# Designing a minibinder against a VOC domain-containing protein

The target is a VOC (vicinal oxygen chelate) domain-containing protein, or possibly one domain of it.

Target sequence: MSNGCSTPGRGVTGPHDAGQRGRQPAAAPRAGRLPHAHDGRTRARVGDLGDDAALAFYVDVLGLEVGADVDFGPMRWLTVRVPGDRKEILLERPGPPAHDEQTAEQVRDLVTKGAGGGWLAFETADVDGTFERLAAAGVDVTQEPMDQPYGRDFGIRDPFGNHIRIGSLKG

The site is built largely from β-strands, flanked by loops and helices. Our 71-residue binder meets it with two strands and two helices.

Starting binder: MSASPDFRLVSGSSNRLTRKLKRFIEEVLRELRRELKKIGGKDPKLRKVYEEAEEIYERFFLRPDGEIVMI

Modelled complex:
Amino acid sequence: MSNGCSTPGRGVTGPHDAGQRGRQPAAAPRAGRLPHAHDGRTRARVGDLGDDAALAFYVDVLGLEVGADVDFGPMRWLTVRVPGDRKEILLERPGPPAHDEQTAEQVRDLVTKGAGGGWLAFETADVDGTFERLAAAGVDVTQEPMDQPYGRDFGIRDPFGNHIRIGSLKG
Amino acid sequence: MSASPDFRLVSGSSNRLTRKLKRFIEEVLRELRRELKKIGGKDPKLRKVYEEAEEIYERFFLRPDGEIVMI
Repeated sequence: MSNGCSTPGRGVTGPHDAGQRGRQPAAAPRAGRLPHAHDGRTRARVGDLGDDAALAFYVDVLGLEVGADVDFGPMRWLTVRVPGDRKEILLERPGPPAHDEQTAEQVRDLVTKGAGGGWLAFETADVDGTFERLAAAGVDVTQEPMDQPYGRDFGIRDPFGNHIRIGSLKG
Repeated sequence: MSASPDFRLVSGSSNRLTRKLKRFIEEVLRELRRELKKIGGKDPKLRKVYEEAEEIYERFFLRPDGEIVMI
């Protein structure tokens, strides 16, 4: 009795990026020359995988847009916003100028464990519809929609442990 | 094709790193202004970076509408 041969597939791809812990010195006063327009891939790729994951979540899943993206060399000023909204969210990662590299690595570790995350609050007219869309997209749900004294909301987390509440306030 | 989401940012965390970011941008502006003065304002690339830094400073630190979340 012989059963069919199974051909084991090769592993598709390991994580591949020149993910190196660049030893960037503290911010030089001279801003890195960022021709904001057409060569955005050259220095932006020294941003780490955290920027890509953040944009995948905030832009691709939440539907926000990039508000500013300016490379100052040791620091990337990257924001997202709801289209048309004046408020912007700075997607700042541990690193200069806020942290030296050793401290930044420790903060990244804590954030990955959910210990140092921030929070955001959004308002929507359609709480349950928004929840269903985000849940179908596989976001990390911390609380399903529930009525509260202040209104109806739900909770999710981004890939870094930041807490996000989305709801409708009582008028 | 994604449409604009039907929600808007109400608030978020802010922390003392905002002051460090403000000081960083202020130092960038000071250095760029000093370099532009040395060359009489005639380097278009340096002037463009200065204008970008000025816009960031005005937009995020002089106008009170922005919120900063650290990730």

All structures and binding effects here are inferred by computation, not observed. Each round mutates the current lead, initially this starting binder.

## Round 1

How does R59K compare with the current lead?

Prediction: It probably matches the lead. In the binder's second helix, lysine keeps arginine's salt bridge to target Glu88 and its proximity to like-charged Arg81. The pose shifts, and losing a hydrogen bond to target Gly67 appears inexpensive.

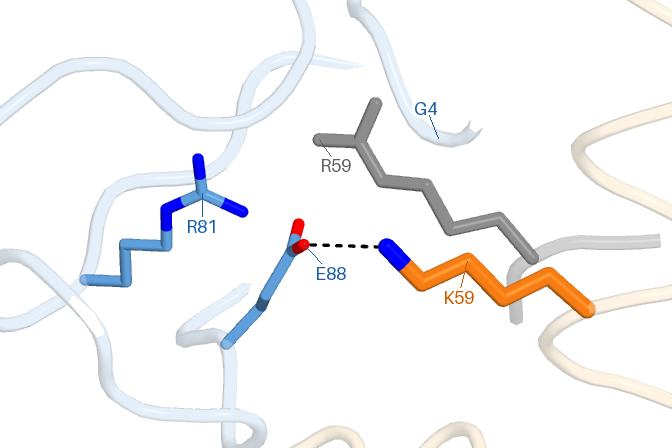
R59K near target Arg81 and Glu88, with the old binder overlaid on the new pose: old side chain gray, new orange, target residues blue. In every panel, a dashed line is a polar contact in that particular model; the text counts only contacts that most of the models share.

## Round 2

Would S11W/R63D compromise the binder's hold?

Prediction: Unlikely; the hold probably stays the same. In the first strand, tryptophan, like serine, touches target Trp119 and pairs with Ala121's backbone. Binder loop position 63, previously unengaged, gains a salt bridge to target Arg86, without net benefit.

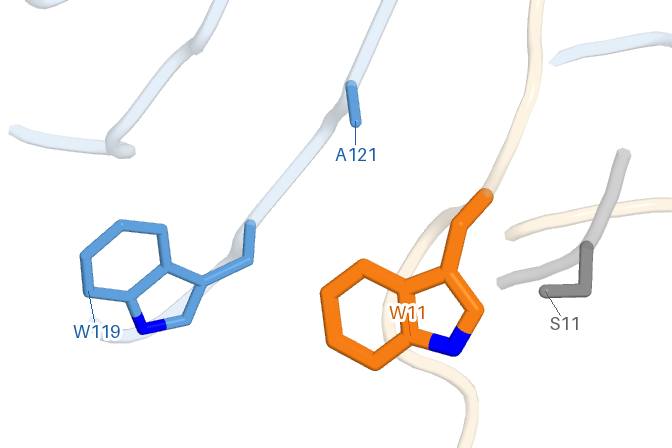
S11W beside target Trp119 and Ala121, with the old binder overlaid on the new pose.

## Round 3

In the model, does I25P tighten or loosen the complex?

Prediction: It loosens it, leaving no reliable pose. Binder Ile25 rests against target Phe72 and Trp77. Proline lacks a backbone NH and probably disrupts the first helix, which presents this hydrophobic contact.

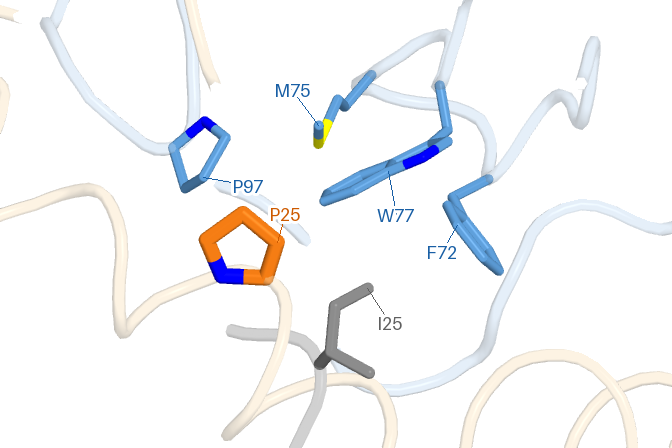
I25P overlaid on the earlier pose, near target Phe72 and Trp77.

## Round 4

Does R8N make the binder bind better?

Prediction: No, binding stays about the same. This first-strand position loses its salt bridge and packing with target Glu123 but keeps the backbone pairing. The charge seems dispensable, though a new bridge from binder Asp6 to target Arg133 may compensate.

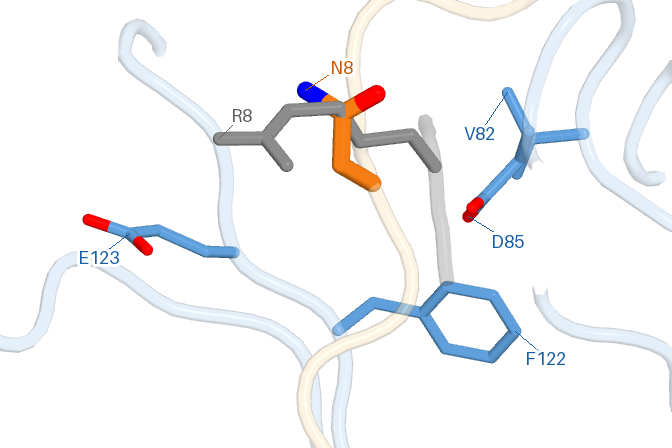
R8N near target Phe122 and Glu123.

## Round 5

Does F7H cost us any binding?

Prediction: Yes, binding weakens and the pose becomes uncertain. Binder Phe7, in the first strand, nestles among target Leu62, Phe122, Thr124 and Thr130. Histidine is probably too polar for this partly greasy pocket.

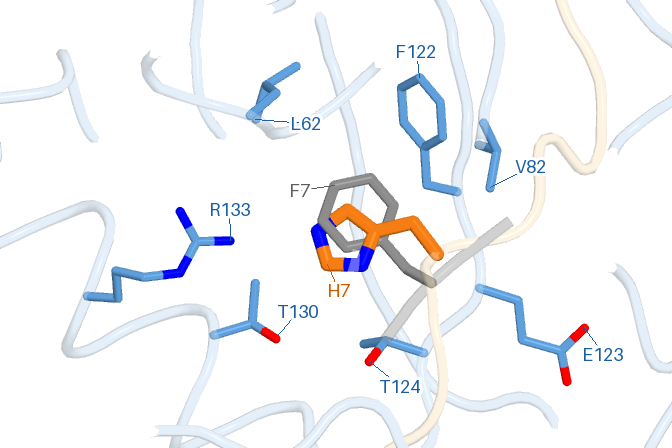
F7H among target Leu62, Phe122, Thr124 and Thr130.

## Round 6

How does S11G fare against the current lead?

Prediction: Probably about equally. Glycine gives up the contact with target Trp119 but still pairs with Ala121, suggesting that the backbone matters more here than side-chain packing.

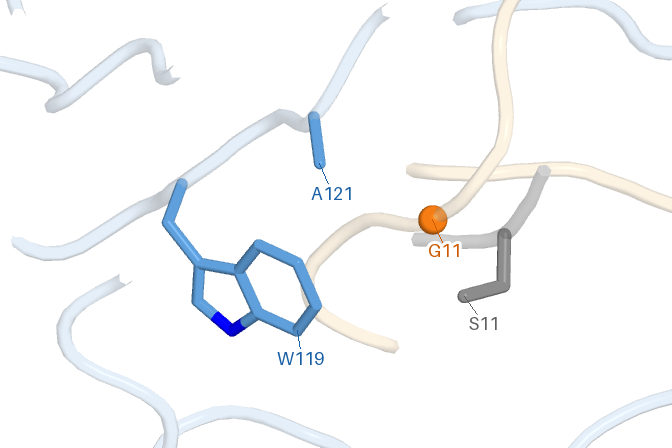
S11G beside target Trp119 and Ala121.

## Round 7

Would M70L weaken the binder's grip?

Prediction: Unlikely; the grip probably holds steady. In the second strand, methionine only grazes target Leu90 and Glu92. Leucine sits more firmly against them, apparently too small a change to matter.

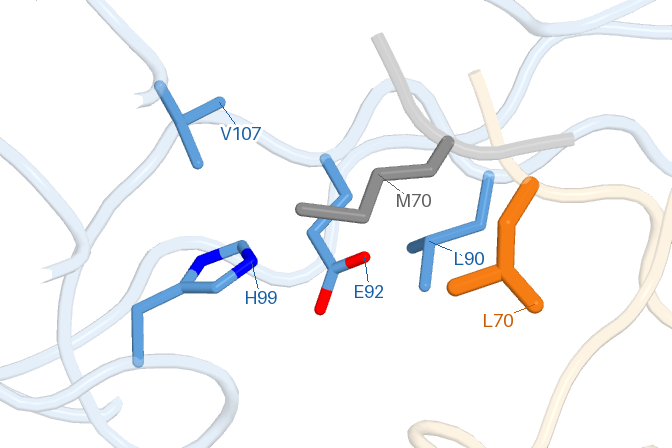
M70L near target Leu90 and Glu92.

## Round 8

Does F7L/I71V tighten or loosen the modelled complex?

Prediction: Neither. Binder Leu7 keeps target Leu62 and Phe122, perhaps hydrophobic contact enough, but loses the threonines. As the pose shifts, the binder's terminal residue trades target Leu91 for Gly118, Leu120 and Asn162, adding backbone pairing with Leu90.

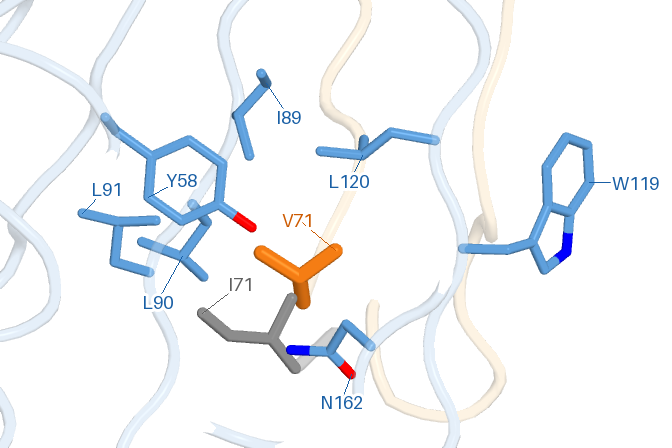
I71V near target Leu90, Leu120 and Asn162, with the old binder overlaid on the new pose.

## Round 9

Does I56L improve binding?

Prediction: No, it stays about level. From the second helix, either isomer covers target Val70, Phe72 and Trp77, so this hydrophobic patch seems to accept both shapes.

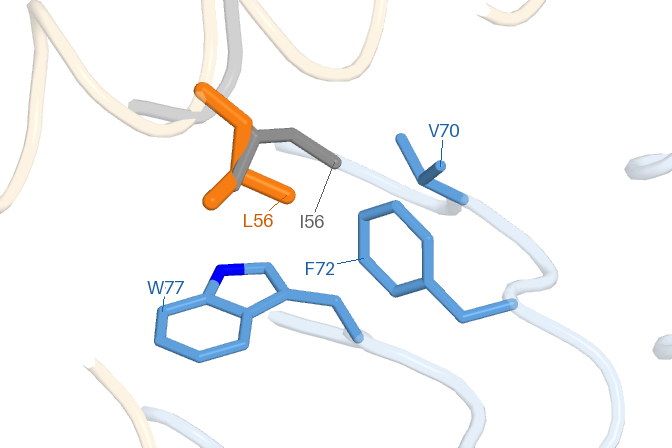
I56L against target Val70, Phe72 and Trp77, with the old binder overlaid on the new pose.

## Round 10

Do we pay anything for D6N/D65Y?

Prediction: No, binding holds. Both mutations lie in loops. Binder Asn6 retains the hydrogen bond to target Thr124. Binder Tyr65 replaces the salt bridge to target Arg86 with packing and pairs with Glu88's backbone, plausibly an even trade.

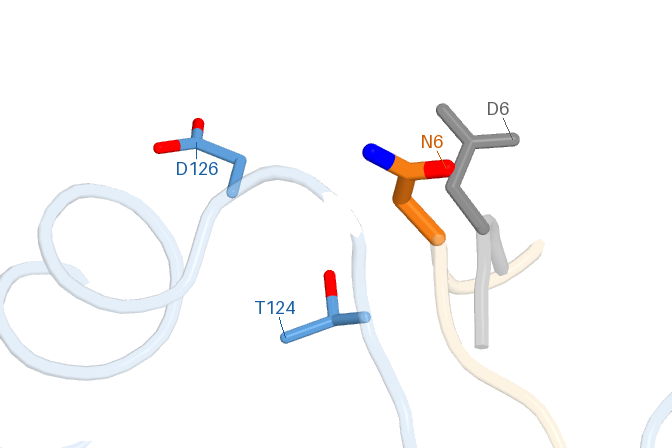
D6N near target Thr124 and Asp126.

## Round 11

How does S11V measure up to the current lead?

Prediction: It probably underperforms, with no dependable pose. Serine contacts target Trp119 and Ala121. Since glycine and tryptophan (alongside R63D) are tolerated, size alone is no explanation. Branching beside the backbone might interfere, but the contacts leave this unresolved.

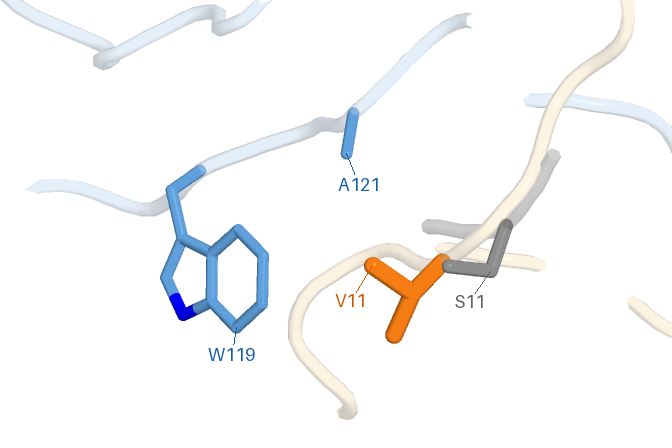
S11V beside target Trp119 and Ala121.

## Round 12

Would F7W compromise the hold?

Prediction: Unlikely; it probably stays the same. The larger ring keeps target Phe122 and the threonines, exchanging Leu62 for Val82 and Ile166. Hydrophobic character seems more important here than exact size.

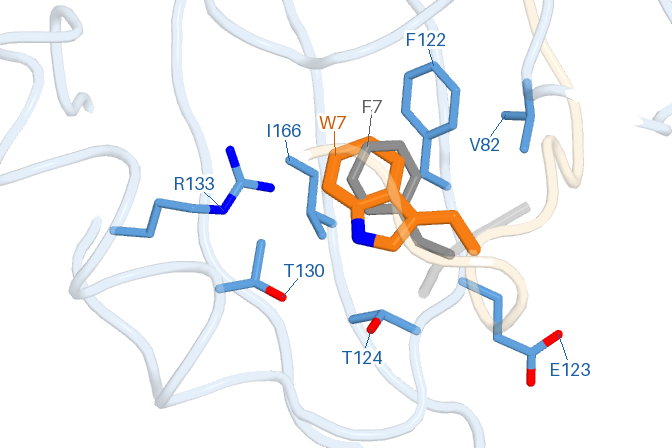
F7W among target Val82, Phe122 and Ile166.

## Round 13

In the model, does L9I/V69I tighten or loosen the complex?

Prediction: Neither. In the first strand, binder Ile9 keeps target Lys87, Ile89 and Phe122, loses Leu120 and hydrogen-bonds to Asp85. Binder position 69, previously at the interface's fringe, pairs with the backbone of target Glu88 and Leu90. Hydrogen bonds lost elsewhere may offset this.

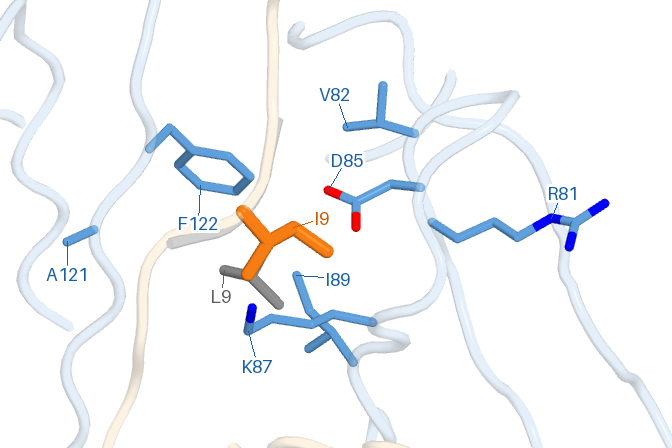
L9I near target Asp85, Lys87, Ile89 and Phe122.

## Round 14

Does M70Y make for stronger binding?

Prediction: No, binding is about unchanged. Where methionine brushes target Leu90 and Glu92, tyrosine lies against Glu92 and His99 and gains a backbone hydrogen bond to Asn162. The binder's N-terminal loop loses contacts, possibly cancelling the benefit.

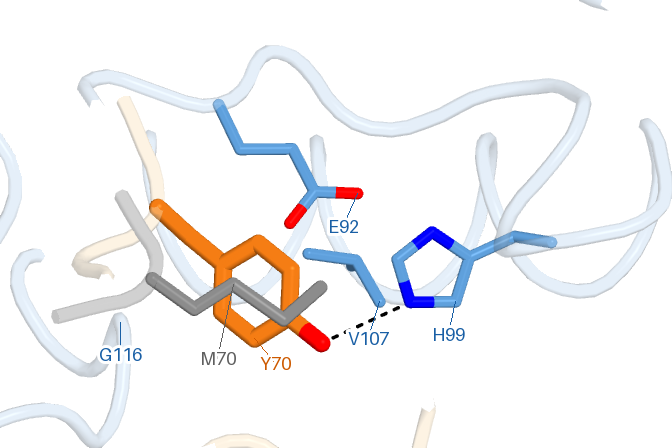
M70Y near target Glu92 and His99.

## Round 15

Does L9A/L21F cost us anything?

Prediction: No, binding holds. Binder Ala9 abandons leucine's pocket for target Glu123. In the first helix, binder Phe21 keeps target Trp77 and Pro97 and exchanges Met75 for Leu90, Glu92 and Ala98. The mutations may offset each other, but neither is tested alone.

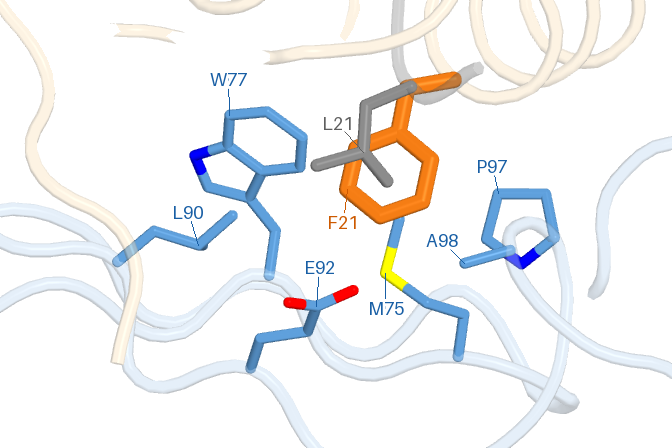
L21F among target Trp77, Leu90, Pro97 and Ala98.

## Round 16

How does E67V compare with the current lead?

Prediction: It probably outperforms it, and becomes the current lead. Glutamate only pairs with target Glu88's backbone. Valine also pairs with Leu90 and packs against Ile89 and Leu120. An uncharged, strand-favoring residue plausibly suits this hydrophobic edge. The pose shifts, leaving binder Val69 and Met70 well engaged too.

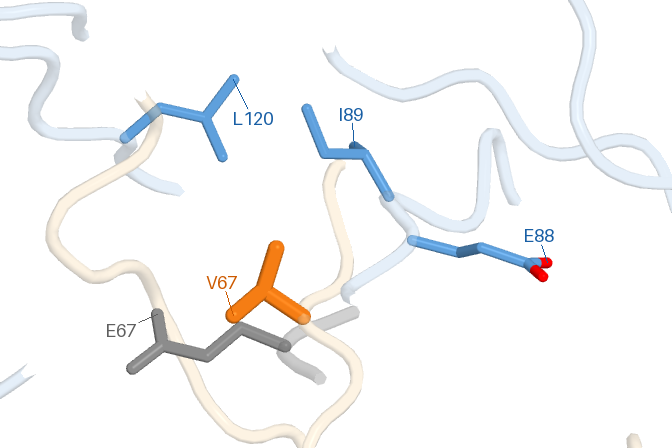
E67V near target Glu88, Ile89 and Leu120, with the old binder overlaid on the new pose.

## Round 17

Would V69I compromise the hold?

Prediction: Unlikely; the hold probably tightens, and this becomes the current lead. Binder Val69 already pairs with target Leu90 and Glu92 and touches Gly118, Leu120 and Asn162. Isoleucine keeps these and reaches Tyr58, Ile89 and Leu91, apparently filling a hydrophobic pocket. In round 13, alongside L9I and without E67V, it lacks this packing, so context probably matters.

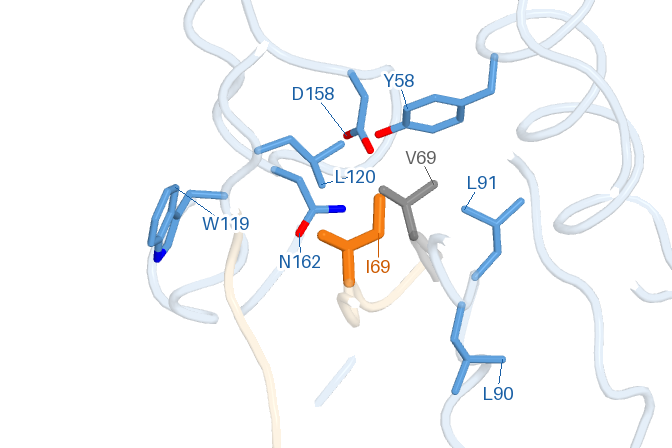
V69I among target Tyr58, Leu91, Leu120 and Asn162.

## Round 18

In the model, does P5Q/M70V tighten or loosen the complex?

Prediction: It tightens it, and both mutations are kept. Binder loop position 5 has no stable contact before or after. Binder Val70 keeps target Val111 and the hydrogen bond to Asn162, trading Glu92 and Val107 for Pro94. Binder Arg16 gains a salt bridge to target Glu92. Compact valine may suit the strand, but neither mutation can be credited alone.

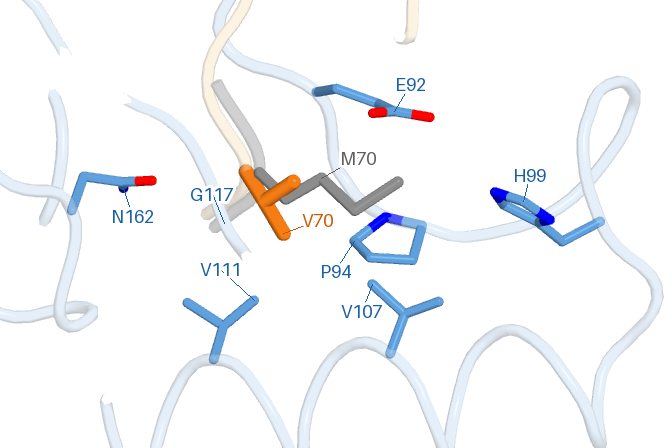
M70V near target Pro94, Val111 and Asn162.

## What this target wants

The best design carries P5Q/E67V/V69I/M70V. It is predicted to bind far better than the start, with a confidently modelled interface.

Final binder: MSASQDFRLVSGSSNRLTRKLKRFIEEVLRELRRELKKIGGKDPKLRKVYEEAEEIYERFFLRPDGVIIVI

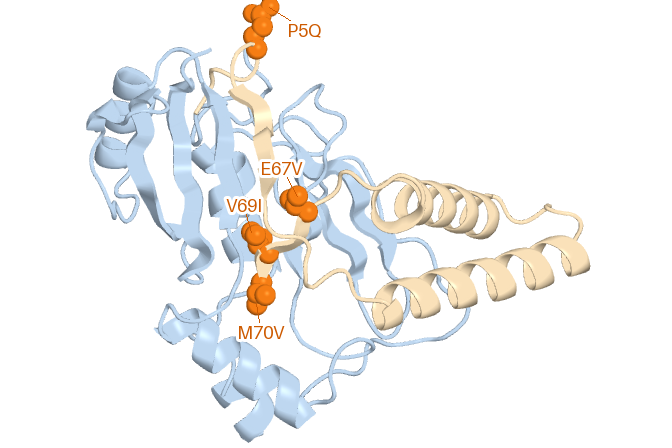
The final complex, target pale blue and binder pale orange, with side chains that differ from the start as orange spheres.

The predictions favor backbone pairing by both binder strands: positions 8–13 along target Trp119–Glu123, and 67–71 along target Glu88–Glu92. The second strand does best with branched hydrophobic residues: valine at 67, isoleucine at 69 and, more tentatively, valine at 70.

They also favor a hydrophobic side chain at binder position 7, facing target Phe122, and intact helices that present binder Leu21, Phe24, Ile25, Ile56, Phe60 and Phe61 to the patch around target Phe72, Met75 and Trp77. The salt bridges from binder positions 8 and 65 appear negotiable, and position 59 accepts either arginine or lysine.

The models argue against histidine at binder position 7, valine at 11 and proline at 25, and they prefer replacing the glutamate at 67.